Side-chain changes in a minibinder against a Bacillaceae ImmA/IrrE family metallo-endopeptidase

Target sequence: MPRSIKPQMLEGDSEELKQLLTDWISAIDIPVVFENTGSANGYYHLVDNYIAIHEERSTMQQLKTLVHEYAHHLLHRKNGGEFNTASTDIKESQAESVAFIVMAHYNFDTSKYSFPYVAGWSGDIDIIKKIGTDIVKCSHTIIEKLGAKEESKEVVTA

Starting sequence of the 65-residue binder: LSKYFSPEVLEQFAQGKDPDIDPPSPEEIARLARELAKELAANLEPPTEEEALRLAYVFRLIAQQ

Here is the predicted structure of the unmutated complex.
């Protein structure tokens, strides 16, 4: 019986992380609100096209959640990517994977990351490869968008 | 850690089989995932089919821990 993987809450809360979160929010192109999202770490609102982030999570968890929900915006809105009609498990696996790659790009400690299932693992390998390709493309889009903001900030401070 | 991405291992995974190799430790899986993610994030060209397969295999390894 395969061992199931449970998500873990990320830790980390510093002024540097809070500034980074502010920078990332200003770099993306949809609104972000902070609220009590109940048991969820956040959500992407498909109809109104905004991200909600749980106001009481650590800043590091909020950074991850921002990327996770923005991946839903890029991949899963009704006029969005090829997997907008995919099962909920596949959509969540893609968003978690995008967050993993983006956070790793910024050298955040990913040793504590715990993915739930990759829903497409038991399916056709061509489907799994397509899921992975879309994950990488989405991650690149996000890294480019976040990097463009950092580049503008760096130029101003030089 | 290159042995986990050998042609033989990836081909067995692509066929839906468990590769014939001792499973990596949790620490090895985390290192594989981080190194792969950095590699995938550093080159913004469209991903190759092999890169997609490596990522899918890492996700299976994480799920099997």
């Amino acid at each position: 019986m395969p061992r199931s993987i449970k998500p873990q809450m990320l830790e980390g809360d510093s002024e540097e992380l809070k500034q980074l979160l502010t920078d990332w929010i200003s770099a993306i192109d949809i609104p972000v609100v902070f609220e009590n999202t109940g048991s969820a770490n956040g959500y992407y609102h498909l109809v109104d096209n905004y991200i909600a982030i749980h106001e009481e999570r650590s800043t590091m968890q909020q950074l991850k959640t921002l990327v996770h929900e923005y991946a839903h915006h890029l991949l899963h809105r009704k006029n969005g990517g090829e997997f907008n009609t995919a099962s909920t498990d596949i959509k969540e696996s893609q968003a978690e994977s995008v967050a993993f790659i983006v956070m790793a790009h910024y050298n955040f400690d990913t040793s504590k990351y715990s993915f739930p299932y990759v829903a497409g693992w038991s399916g056709d390998i061509d489907i799994i490869k397509k899921i992975g390709t879309d994950i990488v493309k989405c991650s690149h889009t996000i890294i480019e968008k976040l990097g463009a903001k950092e580049e503008s900030k760096e130029v101003v401070t030089a | 850690l290159s042995k986990y991405f050998s042609p033989e291992v990836l081909e067995q995974f692509a066929q839906g089989k468990d590769p014939d190799i001792d499973p990596p430790s949790p620490e090895e899986i985390a290192r594989l995932a981080r190194e792969l993610a950095k590699e995938l994030a550093a080159n913004l060209e469209p991903p190759t089919e092999e890169e997609a397969l490596r990522l899918a295999y890492v996700f299976r390894l994480i799920a099997q821990q």

The site on the metallo-endopeptidase was a largely helical, hydrophobic surface. Binder helix 2 lay against target Phe100, Ile101, His105 and Val136, and the following loop passed target His140 and Glu144. Helix 3 covered a patch that included target Phe115, Val118, Ile125, Ile128, Lys129 and Gly132, while helix 1 reached target Ile125.

All structures and binding outcomes described here were computed, and none was measured experimentally. Each round altered the best design so far, initially the starting sequence, and was judged against it.

Round 1 made the change Ala41Pro in binder helix 2, where alanine rested against target His105. The variant was predicted to bind more weakly and was dropped. It could not be placed reliably on the target. Proline lacks a backbone amide hydrogen and restricts the chain, so it may have distorted the end of the helix.

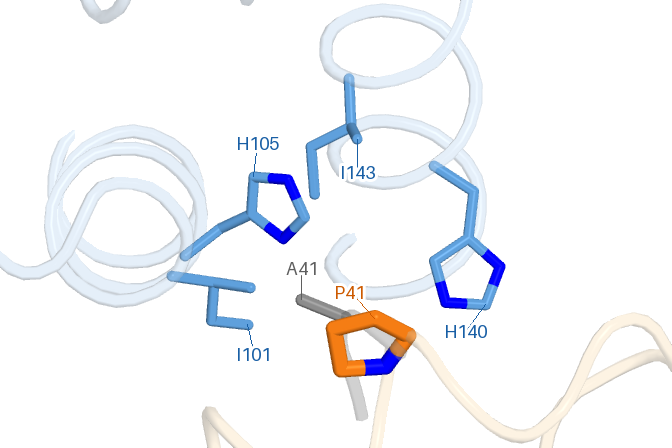
Ala41Pro, laid onto the earlier pose, is shown with target Ile101, His105, His140 and Ile143 (old side chain gray, new one orange, target residues blue). The close-ups each come from a single predicted structure, whose polar contacts are dashed; the description keeps to bonds found in a majority of the models.

Round 2 tested Glu49Leu in helix 3, replacing a glutamate that formed a salt bridge with target Lys129. The change was predicted to weaken binding, and glutamate stayed. The modelled arrangement was uncertain, but loss of the charge pair was a plausible cause.

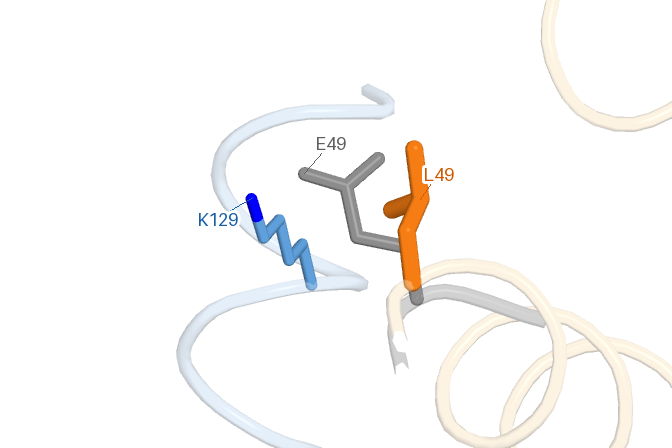
Glu49Leu is shown with target Lys129.

Round 3 combined Leu40Arg and Leu53Phe. In helix 2, Leu40 touched target Val136 and hydrogen-bonded through its backbone to His140; in helix 3, Leu53 lay against target Ile125 and Lys129. The pair was predicted to be strongly deleterious and was discarded. No dependable pose emerged. A charge beside valine or a bulky ring beside isoleucine could each have fitted poorly, and this round did not separate them.

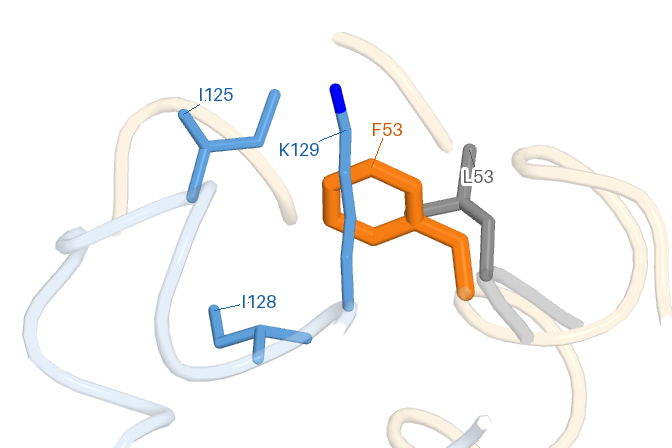
Leu53Phe is shown with target Ile125, Ile128 and Lys129.

In round 4, Phe13Met replaced the helix 1 ring that touched target Ile125. It was predicted to destabilize the complex and was not kept. Methionine found no consistent partner, while binder Ala37 lost target Phe100 and binder Ala56 lost target Ile128. The rigid ring may have helped to seat the other helices as well as making its own contact.

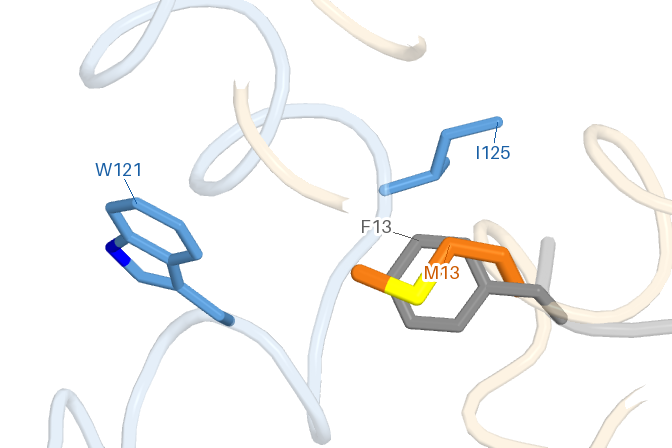
Phe13Met is shown with target Trp121 and Ile125.

Round 5 introduced Leu44Tyr in the loop between helices 2 and 3, where leucine met target His140 and Glu144. This design was predicted to bind more weakly, so leucine remained. Tyrosine kept both partners and added a hydrogen bond to Glu144. The contacts did not explain the result, although a new hydrogen bond often gains little when it replaces bonds to water.

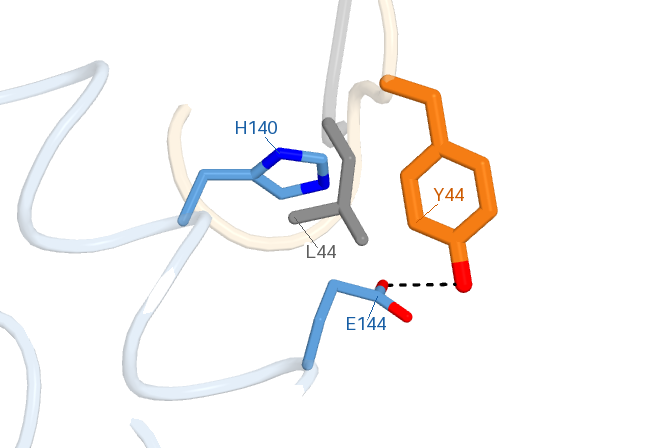
Leu44Tyr is shown with target His140 and Glu144.

Round 6 tried Leu55Tyr at a helix 3 position that sat against target Gly132 and Ile135. The change was predicted to be deleterious and was rejected. The binder's placement was too uncertain to assign contacts. A longer, rigid side chain with a polar tip may have been hard to accommodate on this nonpolar patch.

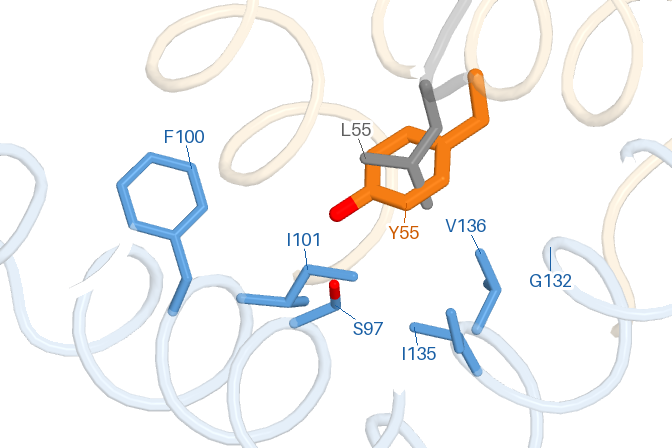
Leu55Tyr is shown with target Ser97, Phe100, Ile101, Gly132, Ile135 and Val136.

In round 7, Leu53Arg replaced the leucine lying on target Ile125 and Lys129. It was predicted to weaken binding and was set aside. Arginine retained only Ile125, and the binder shifted: its Lys38 reached target Ala104, but its Leu44 and Phe59 lost target Glu144 and Phe115, respectively. Repulsion between arginine and Lys129 may have contributed.

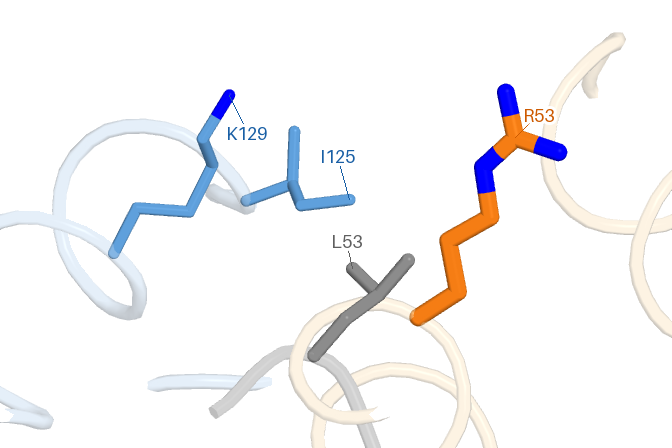
Leu53Arg is shown with target Ile125 and Lys129.

Round 8 applied Leu53Phe alone to the same leucine. The variant was predicted to bind more weakly and was dropped. The ring still touched target Ile125 and Lys129, but binder Phe59 again lost target Phe115. Both replacements were larger than leucine, suggesting that size and shape mattered here beyond hydrophobicity. The heavier penalty in round 3 implied that Leu40Arg had added harm, at least alongside Leu53Phe.

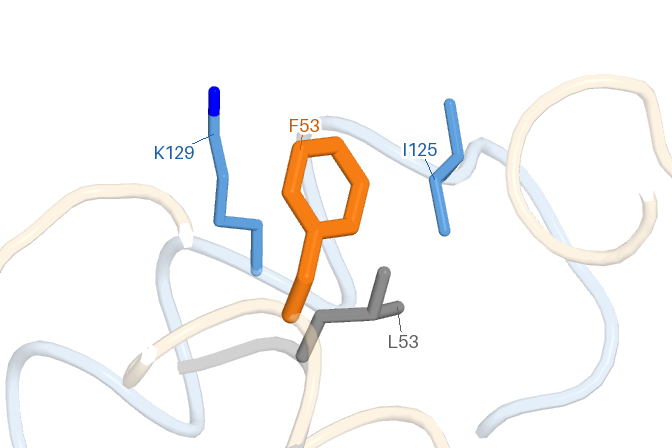
Leu53Phe is shown with target Ile125 and Lys129.

Round 9 made Pro47Leu in the loop before helix 3, where proline contacted target Val136 and Lys137. The change was predicted to destabilize the complex, and proline was retained. Leucine kept Val136 but exchanged Lys137 for Thr133. Proline's rigidity may have held the loop in a shape suited to the target.

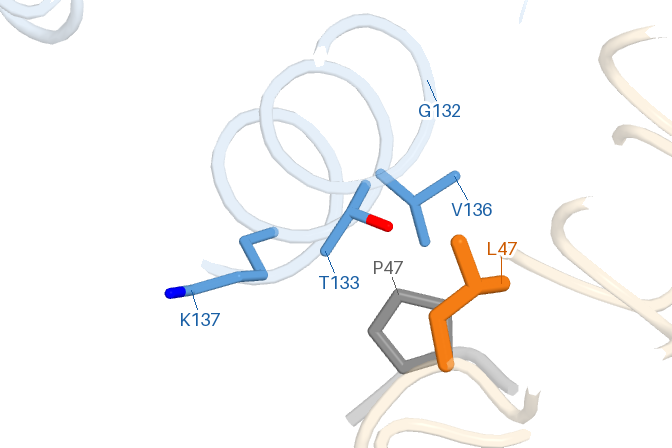
Pro47Leu is shown with target Gly132, Thr133, Val136 and Lys137.

Round 10 tested Gln65Lys at the binder's C terminus, which had no persistent target contact. The change was predicted to be neutral and was not adopted. Lysine likewise found no steady partner, as might be expected of a chain end facing solvent.

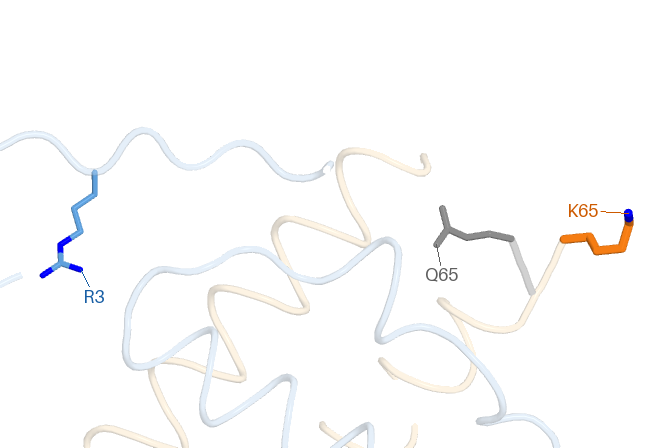
Gln65Lys is shown with target Arg3.

Round 11 paired Phe13Leu, at the helix 1 contact with target Ile125, with Gln64Arg, at a helix 3 position lacking any steady contact. Together they were predicted to weaken binding, and neither was kept. Neither new side chain engaged the target consistently, although binder Phe59 gained target Phe100. The resemblance to round 4 pointed to loss of the ring, but an effect of arginine could not be excluded.

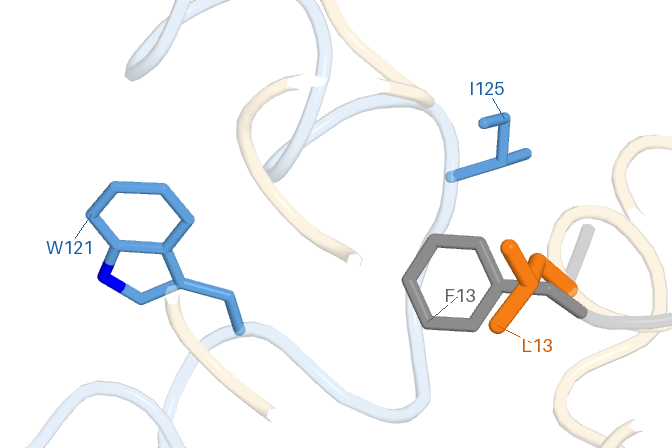
Phe13Leu is shown with target Trp121 and Ile125.

In round 12, Ala52Lys lengthened a helix 3 side chain that touched target Lys129. The variant was predicted to bind more tightly and became the best design so far. Lysine still lay against Lys129, while binder Ala30, Arg34 and Lys38 gained target Phe115, Asp109 and Ala104, respectively. Binder Leu44 lost target Glu144, and binder Phe59 lost target Phe115. Lysine's hydrocarbon stem can pack while its charge points away, which may have allowed it to sit beside another lysine and encouraged a closer fit of helix 2.

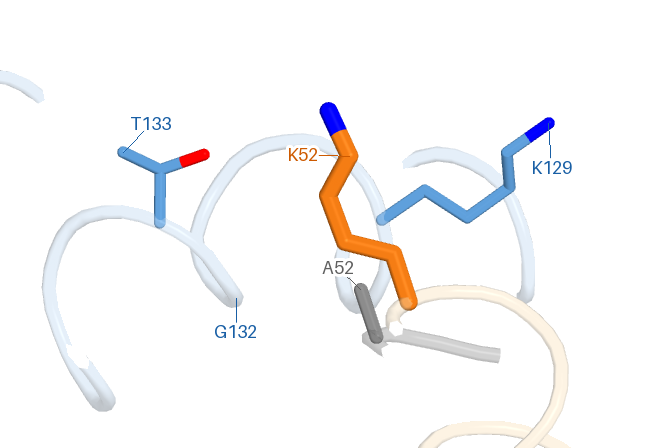
Ala52Lys is shown with target Lys129, Gly132 and Thr133.

Round 13 added Ser6Thr, at a loop position with no steady target contact, and Ala63Gly, where the end of helix 3 met target Ala119. The pair was predicted to strengthen binding, and both were carried forward. Thr6 remained unengaged and Gly63 only grazed Ala119. Binder Leu55 and Ala56 gained target Ile128 and Ile125, respectively, while target Lys129 lost its salt bridge to Glu49 and its packing with Lys52. Removing a methyl group may have let helix 3 settle differently, but neither change was tested alone.

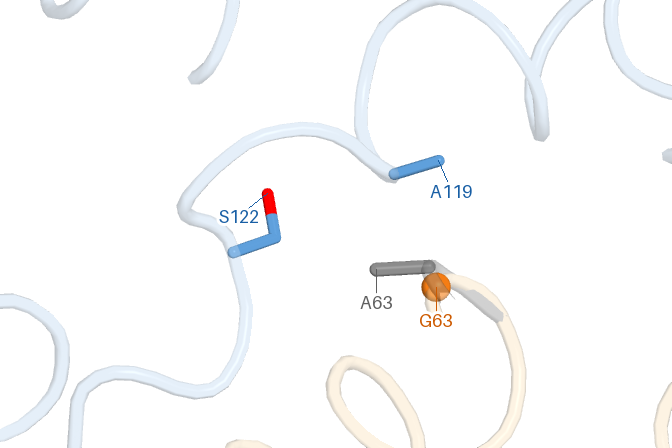
Ala63Gly is shown with target Ala119 and Ser122.

Round 14 combined Ala30Ile and Lys52His. Ala30 in helix 2 touched target Phe115, and Lys52 now lay on target Gly132 and hydrogen-bonded to Thr133. This design was predicted to bind far more weakly and was discarded. Ile30 had no steady contact, whereas His52 kept the bond to Thr133. The binder moved, regaining the Glu49 salt bridge among other contacts, but its Arg34 and Lys38 left target Asp109 and Ala104, and its Asn43 lost a backbone hydrogen bond to target His140. Crowding by the branched isoleucine or histidine's shorter reach could have been responsible.

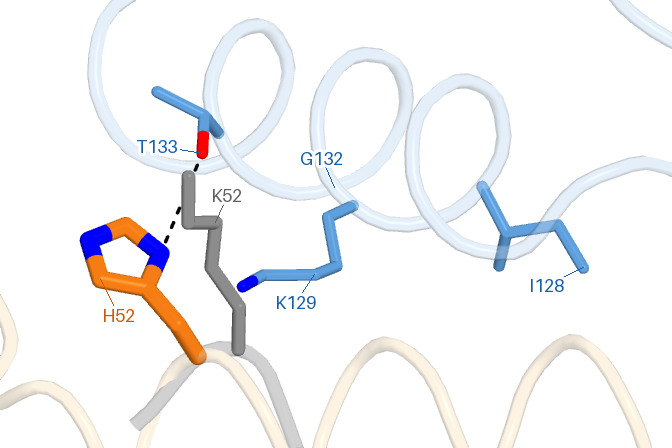
Lys52His is shown with target Ile128, Lys129, Gly132 and Thr133.

Round 15 introduced Ala33Met in helix 2, facing target Phe100 and Phe115, and Ala56Phe in helix 3, facing target Ile125 and Ile128. The combination was predicted to destabilize the complex greatly, and both alanines stayed. Met33 kept its partners, and Phe56 touched target Ile128, Lys129 and Gly132. Despite gains elsewhere, binder Lys38, Pro47 and Leu53 lost target Ala104, Thr133 and Ile125, respectively. Added bulk at either or both positions probably hindered close packing.

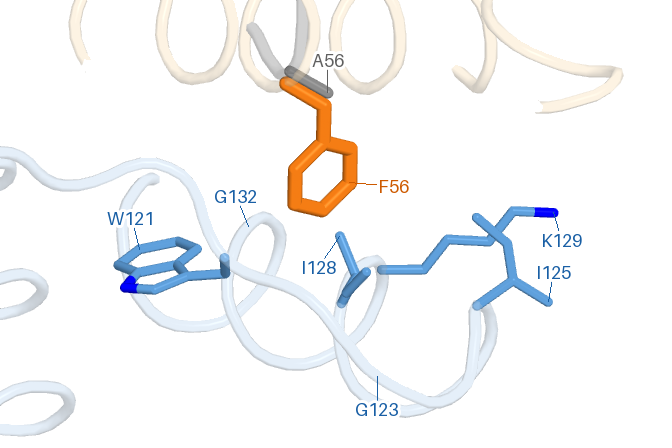
Ala56Phe is shown with target Trp121, Gly123, Ile125, Ile128, Lys129 and Gly132.

Round 16 tested Arg34Lys with Phe59Leu. Arg34 in helix 2 rested on target Phe100 and formed a salt bridge with Asp109, while Phe59 in helix 3 touched target Ile128. The pair was predicted to be neutral and was not adopted. In a shifted pose, Lys34 merely brushed target Phe100 and Thr110, whereas Leu59 met target Phe115, Trp121 and Ile128. Binder Ala41 gained a backbone hydrogen bond to target His105, and other contacts came and went. The gains may have offset the losses.

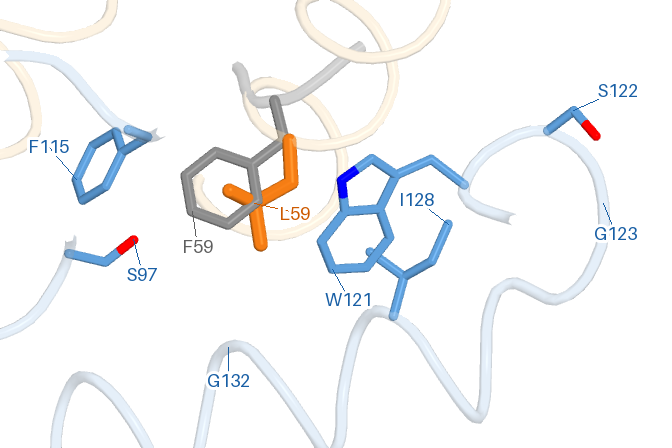
Phe59Leu is shown with nearby target residues, including Phe115, Trp121 and Ile128.

Round 17 made Leu1Met at the binder's N terminus, which had no lasting contact with the target. It was predicted to leave binding essentially unchanged, and leucine stayed. Methionine also remained clear of the interface, the likely reason it mattered little.

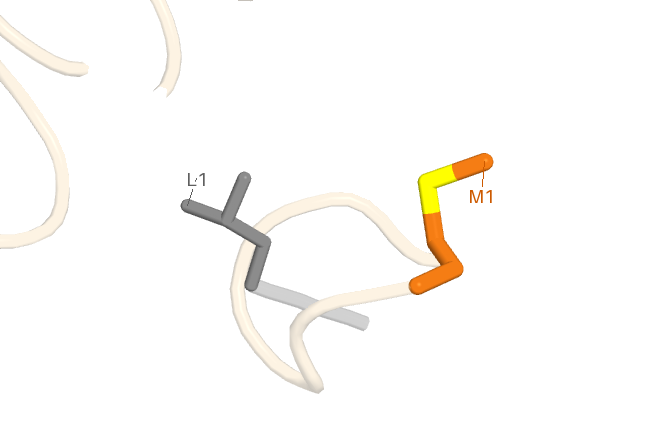
Leu1Met is shown with the old binder laid onto the new pose and no target residue near enough to draw.

In round 18, Ile62Ala shortened a helix 3 side chain that contacted target Phe115, Val118 and Ala119. The change was predicted to be beneficial and was kept. Alanine touched only Phe115. Binder Phe13 moved from target Ile125 to Ile128, Glu49 came against target Lys129, and Lys52 hydrogen-bonded to the backbone of that lysine. The Arg34 salt bridge and the contact of Pro47 with target Thr133 were lost. Less bulk near the end of helix 3 may have allowed the rest of it to sit better.

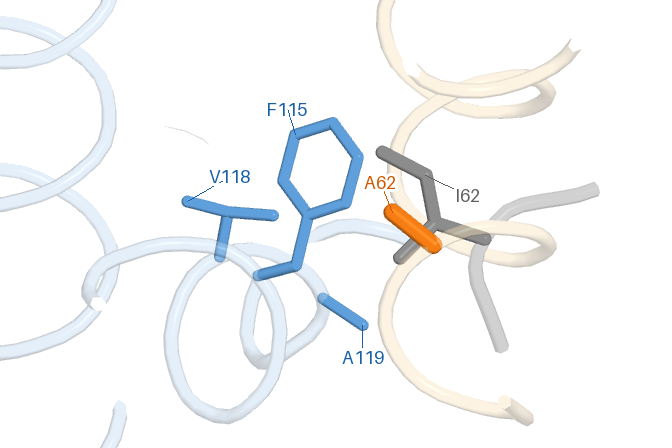
Ile62Ala is shown with target Phe115, Val118 and Ala119.

The best design overall carried Ser6Thr, Ala52Lys, Ile62Ala and Ala63Gly. It was predicted to bind far more tightly than the starting design, and its interface was modelled with confidence.

Final sequence: LSKYFTPEVLEQFAQGKDPDIDPPSPEEIARLARELAKELAANLEPPTEEEKLRLAYVFRLAGQQ

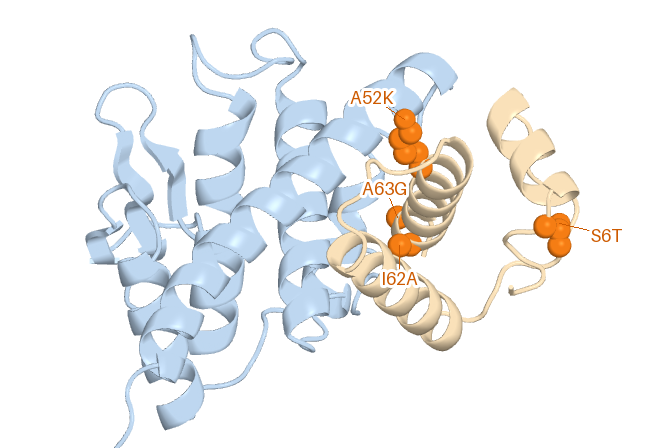
The whole final complex is shown with the target pale blue, the binder pale orange and the side chains that differ from the start as orange spheres.

Taken together, the predictions favored a closely fitted hydrophobic face with polar contacts around it. On binder helix 2, Ala30, Ala33 and Ala37 covered the patch of target Phe100, Ile101 and Phe115, with Arg34 beside target Asp109 and Lys38 hydrogen-bonded to target Asn107. Binder Leu40, Leu44 and Pro47 covered target Val136 and His140, supported by backbone hydrogen bonds to that histidine. Binder Phe13, Leu53, Leu55, Ala56 and Phe59 surrounded target Trp121, Ile125 and Ile128, and binder Arg60 hydrogen-bonded to target Ser122.

The preferred binder side chains were an aromatic ring at 13, leucine at 44, 53 and 55, proline at 47, glutamate at 49 near target Lys129, and a long, flexible lysine at 52 reaching target Thr133. Small residues were favored at 62 and probably 63. The predictions argued against proline at 41, larger replacements for the interface leucines and, on the evidence of paired changes only, added bulk at 30, 33 or 56. Changes at the terminal residues offered no predicted gain.